Scientist: The target is bacterial peptide deformylase, with this sequence: MEVMEYGEKVLRSETKKIEIFDQELKDLVSEMFQTCYDEIGVGLAAPQVGKSIKLFVISTPPEDDPDTDDRSKYFEEVFINPQIIEKKGSVVGEEGCLSVPGVYEKVKRAKFVRVKYFDIDGNEKEIEASGLLSRAIQHENDHLEGILFVDRLPGLKRELVKKRLDKEYGLV

The starting minibinder is: SERRRRRVRRLLRRILEMAIRRAERNGDEELLRELERFARRFDQLTPEEFRRLMRIFLRLGVPIFQ

Predicted starting complex, target first:
């Protein structure tokens, strides 16, 4: 699937809850996982593929074997209508995004999160996450709120990065 | 598109440079040699080599979320 880039309206648009868990949704999720692999990322949100809906996917390696090439050991999950219901602590780490290629900057995130969501079959799920998974969930959930990671950069750096991106993407 | 492909390659090269510096700081000479080999062949990496490189990035704490 084509990945939407900085300046595309859909990345800033309101997203809608998913009410119908049908084959079209399953096909979209399958394509989103494939696009995530093809673009070499650990997650992908529906706005990044042009869909204004509350959906993202994540695929991250296990913490106890992060070098594994055994995909069956990865945490792979679809998050439908997600809600982060608890945040604890703080961690700073570099983030990059398929929608903002060429920017790789440190972002502050909650160290731990608790998330309620629905799986592909419409079953309610709740998980706690830390480490890479916590950061990934927060990053992808921001897309559902029209937030790009560059929006979370501190003060002057945020303005400089925005100015550079606006010029690069022909928005000024 | 071709423009997007160029931007993604630029991002990956930046991340590879950061990964090399982290391997140097960690004193991991075997990983450093592997990363330097990727850097020399960056324009010629196969899809499998890219996947290997991405796993190394994740190990070093330099992920691409999306």
């Amino acid at each position: 699937m084509e990945v939407m880039e900085y300046g595309e309206k859909v990345l800033r648009s309101e997203t809608k809850k998913i009410e119908i868990f049908d084959q079209e949704l399953k096909d979209l999720v399958s394509e989103m996982f494939q696009t995530c692999y093809d673009e070499i990322g650990v997650g992908l949100a529906a706005p990044q593929v042009g869909k204004s809906i509350k959906l993202f996917v994540i695929s991250t390696p296990p913490e106890d074997d992060p070098d594994t090439d055994d995909r069956s050991k990865y945490f792979e999950e679809v998050f439908i209508n997600p809600q982060i219901i608890e945040k604890k602590g703080s961690v700073v780490g570099e983030e990059g995004c398929l929608s903002v290629p060429g920017v790789y900057e440190k972002v502050k995130r909650a160290k731990f999160v608790r998330v309620k969501y629905f799986d592909i079959d419409g079953n309610e799920k709740e998980i706690e996450a830390s480490g890479l998974l916590s950061r990934a969930i927060q990053h992808e959930n921001d897309h559902l709120e029209g937030i790009l990671f560059v929006d979370r950069l501190p003060g002057l750096k945020r303005e400089l990065v925005k100015k550079r991106l606006d010029k690069e993407y022909g928005l000024v | 598109s071709e423009r997007r492909r160029r931007r993604v390659r630029r991002l990956l090269r930046r991340i590879l440079e950061m990964a090399i510096r982290r391997a140097e700081r960690n004193g991991d000479e075997e990983l450093l040699r592997e990363l330097e080999r990727f850097a020399r062949r960056f324009d010629q990496l196969t899809p499998e080599e890219f996947r290997r490189l991405m796993r190394i990035f994740l190990r070093l704490g330099v992920p691409i979320f999306q």

Colleague: Every structure and binding outcome we discuss is a computational prediction, not a measurement.

Scientist: The first mutant changes binder isoleucine 64 to valine. The isoleucine, in the binder's tail, touches target Leu98 and shares a backbone hydrogen bond with target Val42. Keep or toss, binding-wise?

Colleague: Keep; predicted binding improves, making this the current lead. Valine only grazes the target, but binder Phe65 gains contact with target Cys97 and Leu98. A smaller side chain may let its neighbour settle in.

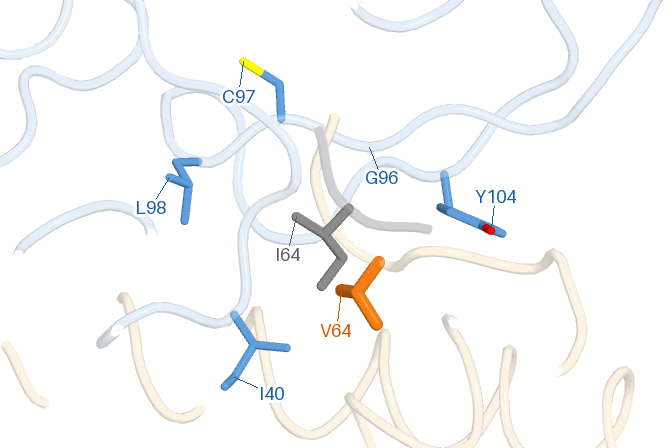
Isoleucine 64 to valine, with the old side chain gray, the new one orange, and target residues including Gly96, Cys97 and Leu98 blue. These views use one predicted model apiece and draw its polar contacts as dashes; a bond that most other predictions lack is treated as absent in the text.

Scientist: Next come arginine 4 to asparagine, arginine 7 to leucine, leucine 58 to methionine and valine 64 to threonine. The helix 1 arginines form salt bridges with target Glu5 and Glu168 respectively, and the helix 3 leucine touches target Pro61. Is affinity gained or lost?

Colleague: It loses a great deal of predicted affinity, so the lead stays. No reliable pose emerges, though removing two positive charges beside acidic residues is a plausible cause.

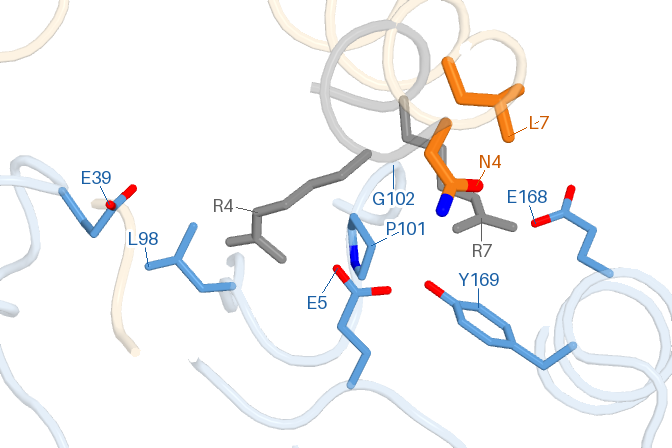
Arginine 4 to asparagine and arginine 7 to leucine, with target Glu5, Glu39 and Glu168.

Scientist: Take arginine 7 to tyrosine, with valine 64 back to isoleucine. Besides its salt bridge, that arginine lies against target Pro101 and Tyr169. How does recognition change?

Colleague: Predicted recognition worsens sharply, and neither replacement stays. The binder cannot be placed with confidence. Lost charge and restored tail bulk could both contribute.

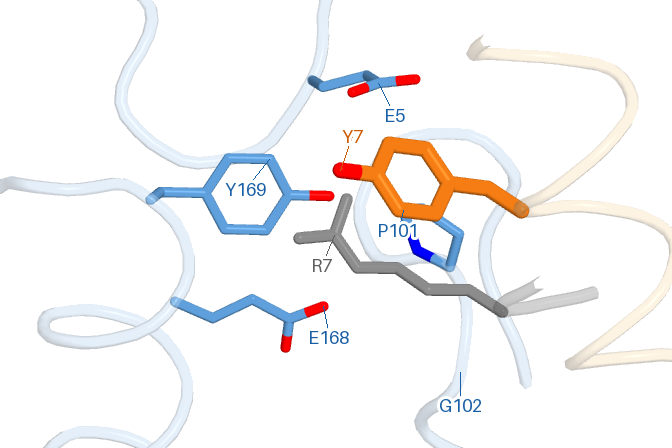
Arginine 7 to tyrosine, with target Pro101, Glu168 and Tyr169.

Scientist: Binder Val62 hydrogen-bonds through its backbone to target Tyr104. After changing valine 62 to leucine, how well does it bind?

Colleague: Better than before, by prediction, and this becomes the current lead. The backbone bond persists, while binder Arg22 pairs with target Glu94 and binder Pro63 meets target Leu132. Leucine's own contacts don't explain the gain.

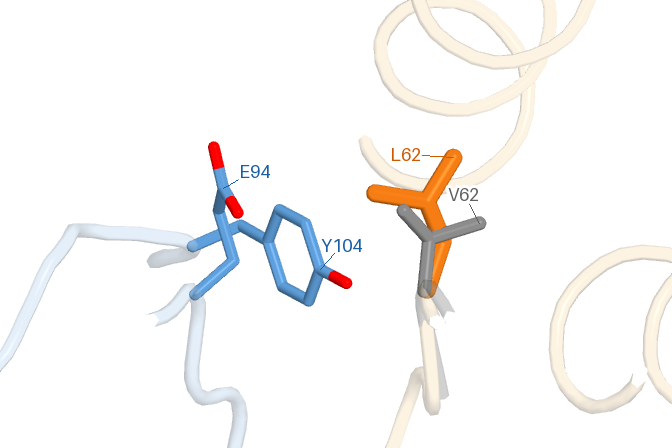
Valine 62 to leucine, with target Glu94 and Tyr104.

Scientist: Now methionine 54 to asparagine and glutamine 66 to glycine. The methionine touches target Ile40; the terminal glutamine touches target Glu95 and His139 and bonds to nearby backbone. Is binding diminished?

Colleague: No; predicted binding is enhanced, and both carry forward. Asparagine still touches Ile40, while glycine's backbone hydrogen-bonds to target Gly43, Gln48, Leu98 and Glu140. Its flexibility may help the chain end fit, but neither replacement can be credited alone.

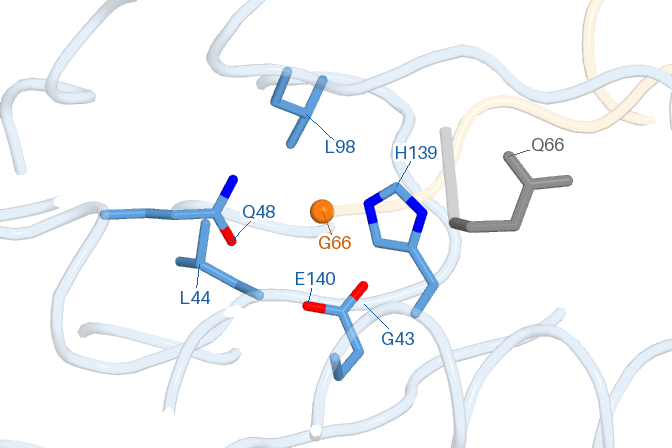
Glutamine 66 to glycine, with the old binder laid onto the new pose, beside target Gly43, Gln48, Leu98 and Glu140.

Scientist: Consider valine 8 to methionine with proline 63 to leucine. The valine grazes target Pro101; the proline touches target Leu132 and makes backbone bonds to target Gly96 and Tyr104. Does the pair raise, lower or preserve binding?

Colleague: It lowers predicted binding greatly, so both are dropped. Methionine rests against Pro101, but the Gly96 bond goes, as does binder Leu62's bond to Tyr104. Proline's rigid ring may hold the tail in shape.

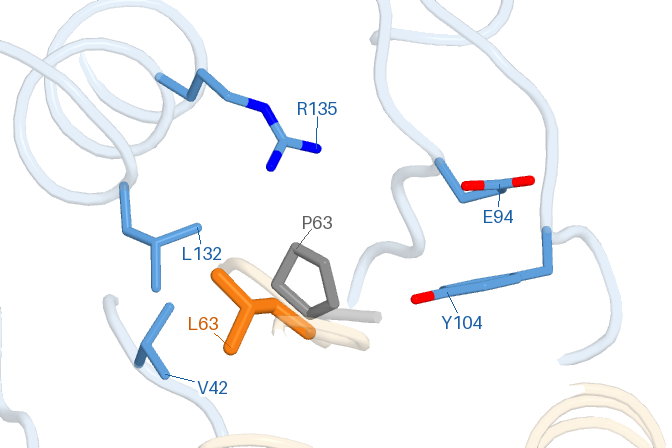
Proline 63 to leucine, with target Tyr104 and Leu132.

Scientist: Glycine 61 to alanine alters a loop residue that only brushes target Glu94 and Arg135. Keep or toss?

Colleague: Either. Computed binding is about the same, and the lead retains glycine. Alanine just skims Arg135, so its methyl group seems to fit without adding much.

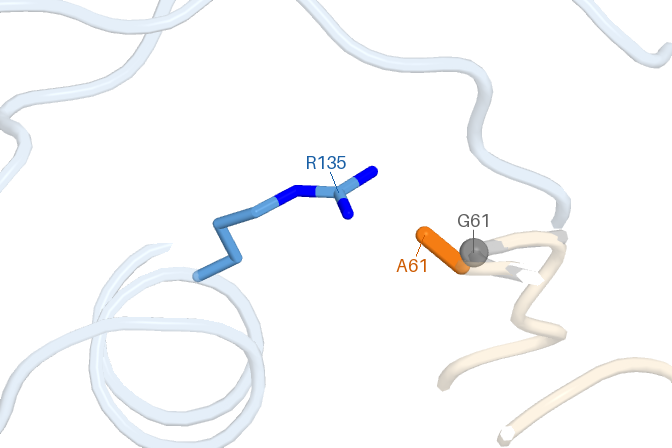
Glycine 61 to alanine, with target Arg135.

Scientist: What about leucine 12 to phenylalanine and isoleucine 15 to valine? The leucine has no consistent target contact, and the isoleucine touches target Tyr104. Does this mutant gain or lose affinity?

Colleague: Neither; predicted affinity is roughly conserved, and the lead stands. Valine still reaches Tyr104, and binder Phe12 and Phe50 now meet target Ile40. That extra hydrophobic contact brings no evident net benefit.

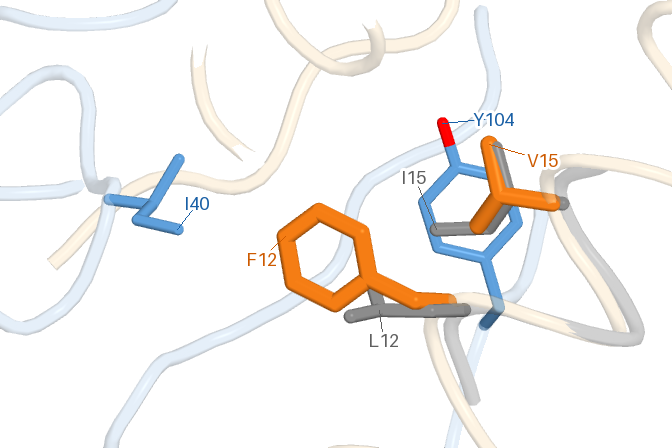
Isoleucine 15 to valine and leucine 12 to phenylalanine, with target Ile40 and Tyr104.

Scientist: Arginine 51 to aspartate comes with proline 63 to leucine. The arginine lies against target Tyr37 and Ile40, and the proline has its bond to target Gly96. How is recognition altered?

Colleague: Modelled recognition becomes far worse, so neither is kept. Aspartate scarcely reaches Ile40, and its charge may suit this acidic region poorly. The Gly96 bond disappears again, casting suspicion on the proline replacement without isolating it.

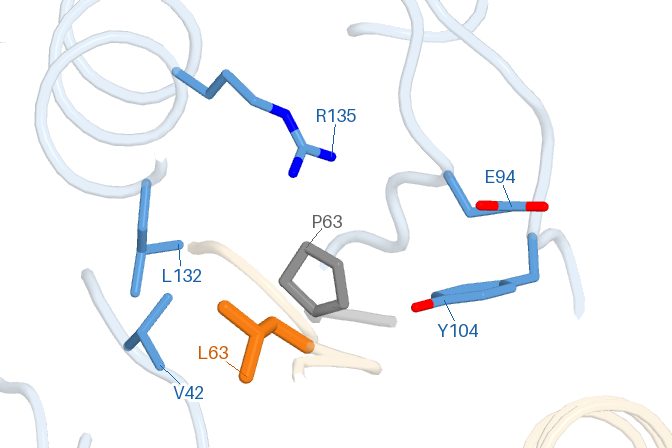
Proline 63 to leucine, with target Val42, Tyr104 and Leu132.

Scientist: Next are arginine 7 to lysine, arginine 59 to tryptophan, glycine 61 to leucine and leucine 62 to phenylalanine. Binder Arg7 now pairs with target Glu5, Arg59 touches target Pro66, Gly61 makes little contact, and Leu62 touches target Glu94 and Tyr104. How well does this bind?

Colleague: It is expected to bind far less well, and the lead is unchanged. There is no trustworthy pose to interpret, though three bulky replacements close together might crowd the start of the tail.

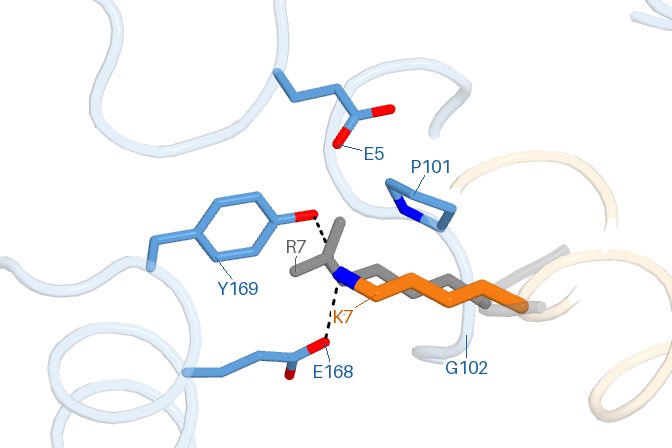
Arginine 7 to lysine, with target Glu5, Pro101 and Glu168.

Scientist: Proline 47 to tyrosine changes a helix 3 residue with no lasting target contact. Is binding diminished?

Colleague: No, predicted binding is about level, so the lead stays. Tyrosine hydrogen-bonds to the backbone of target Tyr37 and Asp38 and touches target Ile40. Those bonds may merely replace bonds to water.

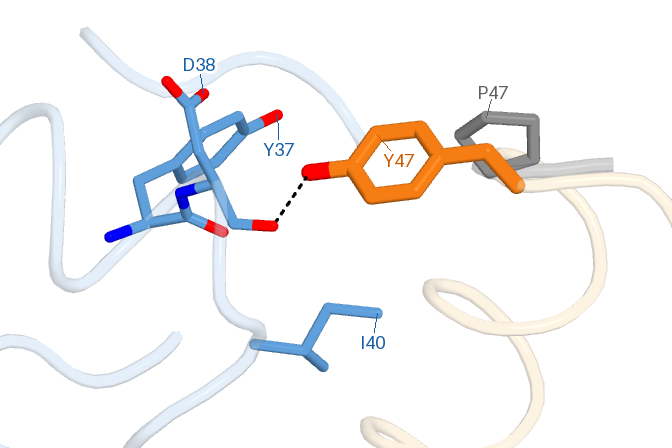
Proline 47 to tyrosine, with target Tyr37, Asp38 and Ile40.

Scientist: Consider glycine 66 to leucine, where the backbone bonds to target Gly43, Gln48, Leu98 and Glu140. Does that raise, lower or preserve binding?

Colleague: It preserves predicted binding, and glycine remains. Leucine lies against target Val42, Glu95, Arg135 and His139, with backbone bonds to target Gly43 and Gly96. The chain end apparently has an alternative arrangement that accommodates bulk.

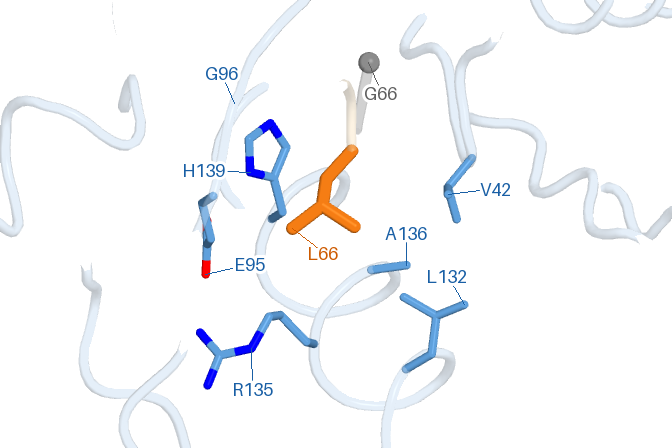
Glycine 66 to leucine, with the old binder laid onto the new pose, beside target Val42, Glu95, Arg135 and His139.

Scientist: Then arginine 14 to leucine. The arginine forms a salt bridge with target Glu105, and both touches and hydrogen-bonds to target Tyr104. Keep or toss?

Colleague: Either; modelled binding hardly moves, and the lead holds. Leucine only brushes Tyr104, so the salt bridge appears dispensable.

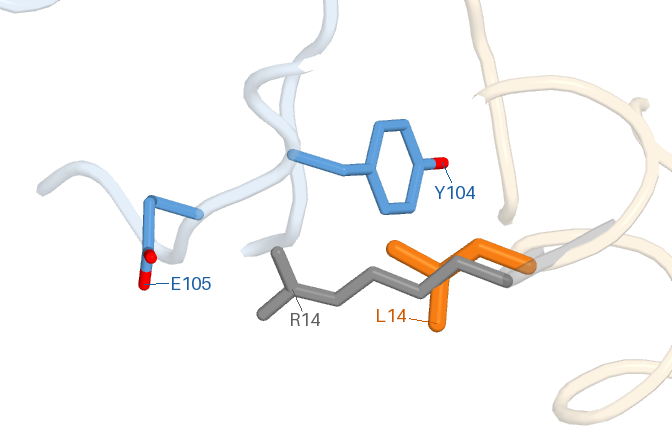
Arginine 14 to leucine, with target Tyr104 and Glu105.

Scientist: Binder Leu62 rests against target Glu94 and Tyr104. Does returning leucine 62 to valine gain or lose affinity?

Colleague: It loses predicted affinity, so leucine stays. Valine holds on to Tyr104 but not Glu94, and binder Pro63 loses its bond to target Gly96. Leucine's longer reach probably helps position the tail.

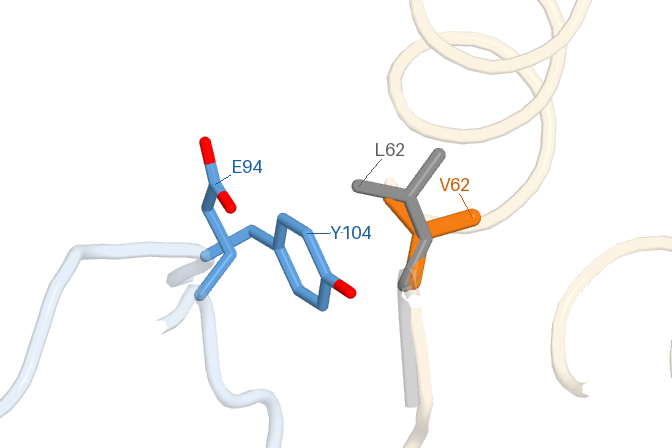
Leucine 62 to valine, with target Glu94 and Tyr104.

Scientist: Now arginine 14 to proline, isoleucine 15 to valine, proline 47 to tyrosine and phenylalanine 50 to leucine. The first two original residues touch target Tyr104, the third has no stable contact, and the fourth grazes target Ile40. How does recognition change?

Colleague: Predicted recognition improves, and all four enter the current lead. Binder Pro14 meets target Gly102 and Tyr104, Val15 keeps its contact, Tyr47 bonds to target Asp38's backbone, and Leu50 has no steady partner. Binder Arg4 also trades target Glu5 for Asp38. Proline might reshape helix 1, but no single replacement is shown to be responsible.

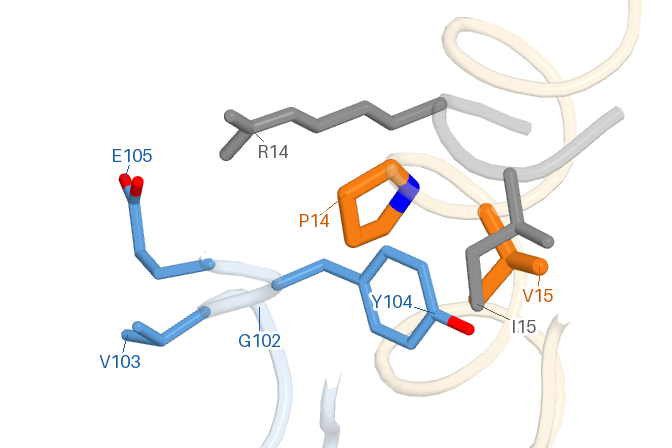
Arginine 14 to proline and isoleucine 15 to valine, with target Gly102, Tyr104 and Glu105.

Scientist: Take arginine 4 to lysine, leucine 62 to alanine, valine 64 to isoleucine and glycine 66 to asparagine. On the target, the arginine pairs with Asp38 and Glu39, the leucine touches Glu94 and Tyr104, the valine touches Ile40 and Cys97, and the glycine makes its backbone bonds. How well does this bind?

Colleague: Much less well, by prediction, so it is discarded. Lysine keeps only Asp38, alanine loses Glu94, and isoleucine shifts to target Gly96 and Tyr104, although asparagine still forms hydrogen bonds. The earlier single replacements suggest that positions 62 and 64 contribute to the loss.

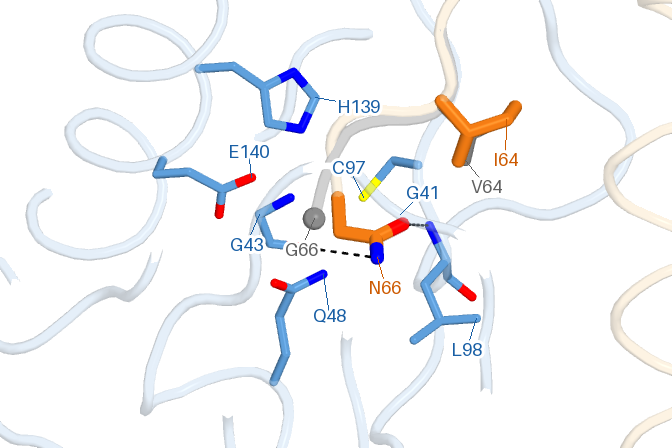
Glycine 66 to asparagine and valine 64 to isoleucine, with target Gly43, Gln48, Cys97 and Leu98.

Scientist: Next, leucine 11 to isoleucine and phenylalanine 65 to leucine. The leucine touches target Leu98 and Pro101; the phenylalanine sits among target Val42, Glu95, Leu132, Arg135, Ala136 and His139. Is binding diminished?

Colleague: No, computed binding is essentially undiminished, though the lead stays. Isoleucine keeps the same partners, and binder Leu65 retains the backbone bonds and all but the Leu132 contact. This pocket seems not to require an aromatic ring.

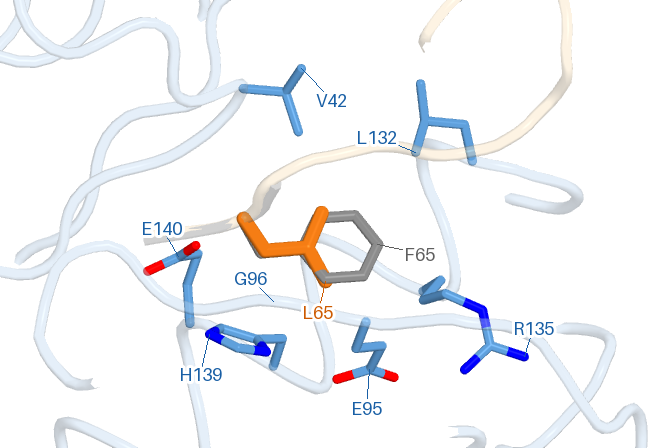
Phenylalanine 65 to leucine, with target Val42, Leu132, Arg135 and His139.

Scientist: Consider arginine 7 to leucine, tyrosine 47 to aspartate, arginine 51 to lysine and arginine 55 to asparagine. Binder Arg7 pairs with target Glu5 and Glu39; the others hydrogen-bond to target Asp38, Tyr37 and Asp67 respectively. Is binding raised, lowered or preserved?

Colleague: Predicted binding is lowered, and none is retained. Those bonds all go. Leucine touches target Pro101, aspartate has no steady contact, lysine still touches Tyr37, and asparagine bonds to target Pro66's backbone. Less positive charge probably suits this acidic surface poorly.

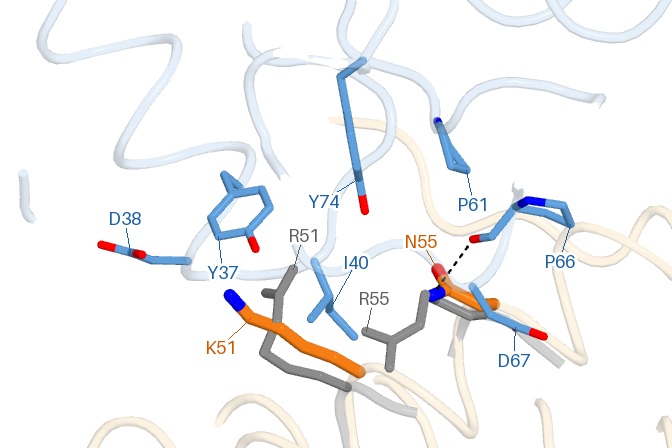
Arginine 55 to asparagine and arginine 51 to lysine, with target Tyr37, Pro66 and Asp67.

Scientist: Now arginine 4 to lysine, arginine 7 to phenylalanine, leucine 11 to aspartate and leucine 62 to lysine. The arginines engage target Glu5, Asp38 and Glu39; the leucines cover target Leu98, Pro101, Glu94 and Tyr104. Keep or toss?

Colleague: Toss; predicted binding worsens greatly. Binder Lys4 loses steady contact, Phe7 only skims target Leu98, and Asp11 puts a charge against nonpolar target Pro101. Binder Lys62 pairs with target Glu94 but loses Tyr104. That new salt bridge apparently cannot offset the lost pairing and packing.

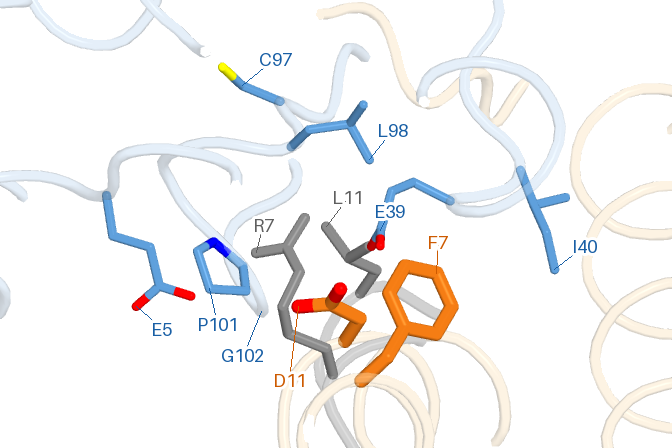
Arginine 7 to phenylalanine and leucine 11 to aspartate, with target Glu5, Glu39, Leu98 and Pro101.

Scientist: Which design comes out best overall?

Colleague: The current lead, predicted to bind far better than the start, with a confidently modelled interface. It carries Pro14, Val15, Tyr47, Leu50, Asn54, Leu62, Val64 and Gly66: SERRRRRVRRLLRPVLEMAIRRAERNGDEELLRELERFARRFDQLTYEELRRLNRIFLRLGLPVFG

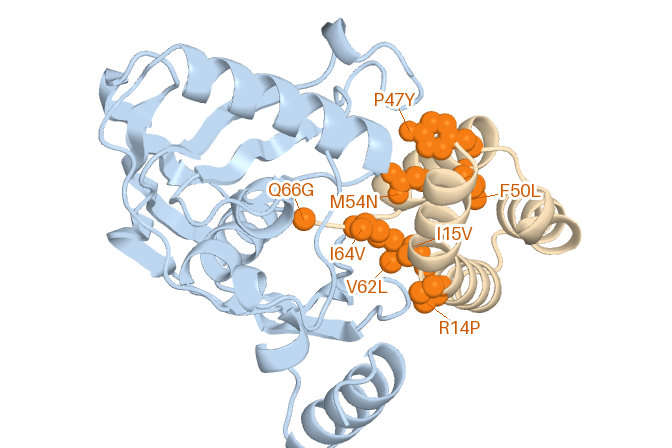
The final complex, with the target pale blue, the binder pale orange, and side chains that differ from the start as orange spheres.

Scientist: So what does this target want from a binder?

Colleague: The predictions favor a tail, binder residues 62 to 66, whose backbone bonds to the target around Val42, Gly96, Leu98 and Tyr104. The clearest preferences are leucine over valine at 62 and valine over isoleucine at 64. Proline looks worth keeping at 63, position 65 accepts hydrophobic phenylalanine or leucine, and 66 takes glycine or leucine.

On the binder's helices, they favor arginines at 4 and 7 facing the target's acidic patch, a hydrophobic residue at 11 against target Leu98 and Pro101, and arginines at 51 and 55 reaching target Tyr37 and Asp67. They argue against stripping those arginines, adding acidic residues at 11 or 51, or crowding the start of the tail, though this evidence comes from combined replacements. Extra contacts alone do not reliably improve predicted binding.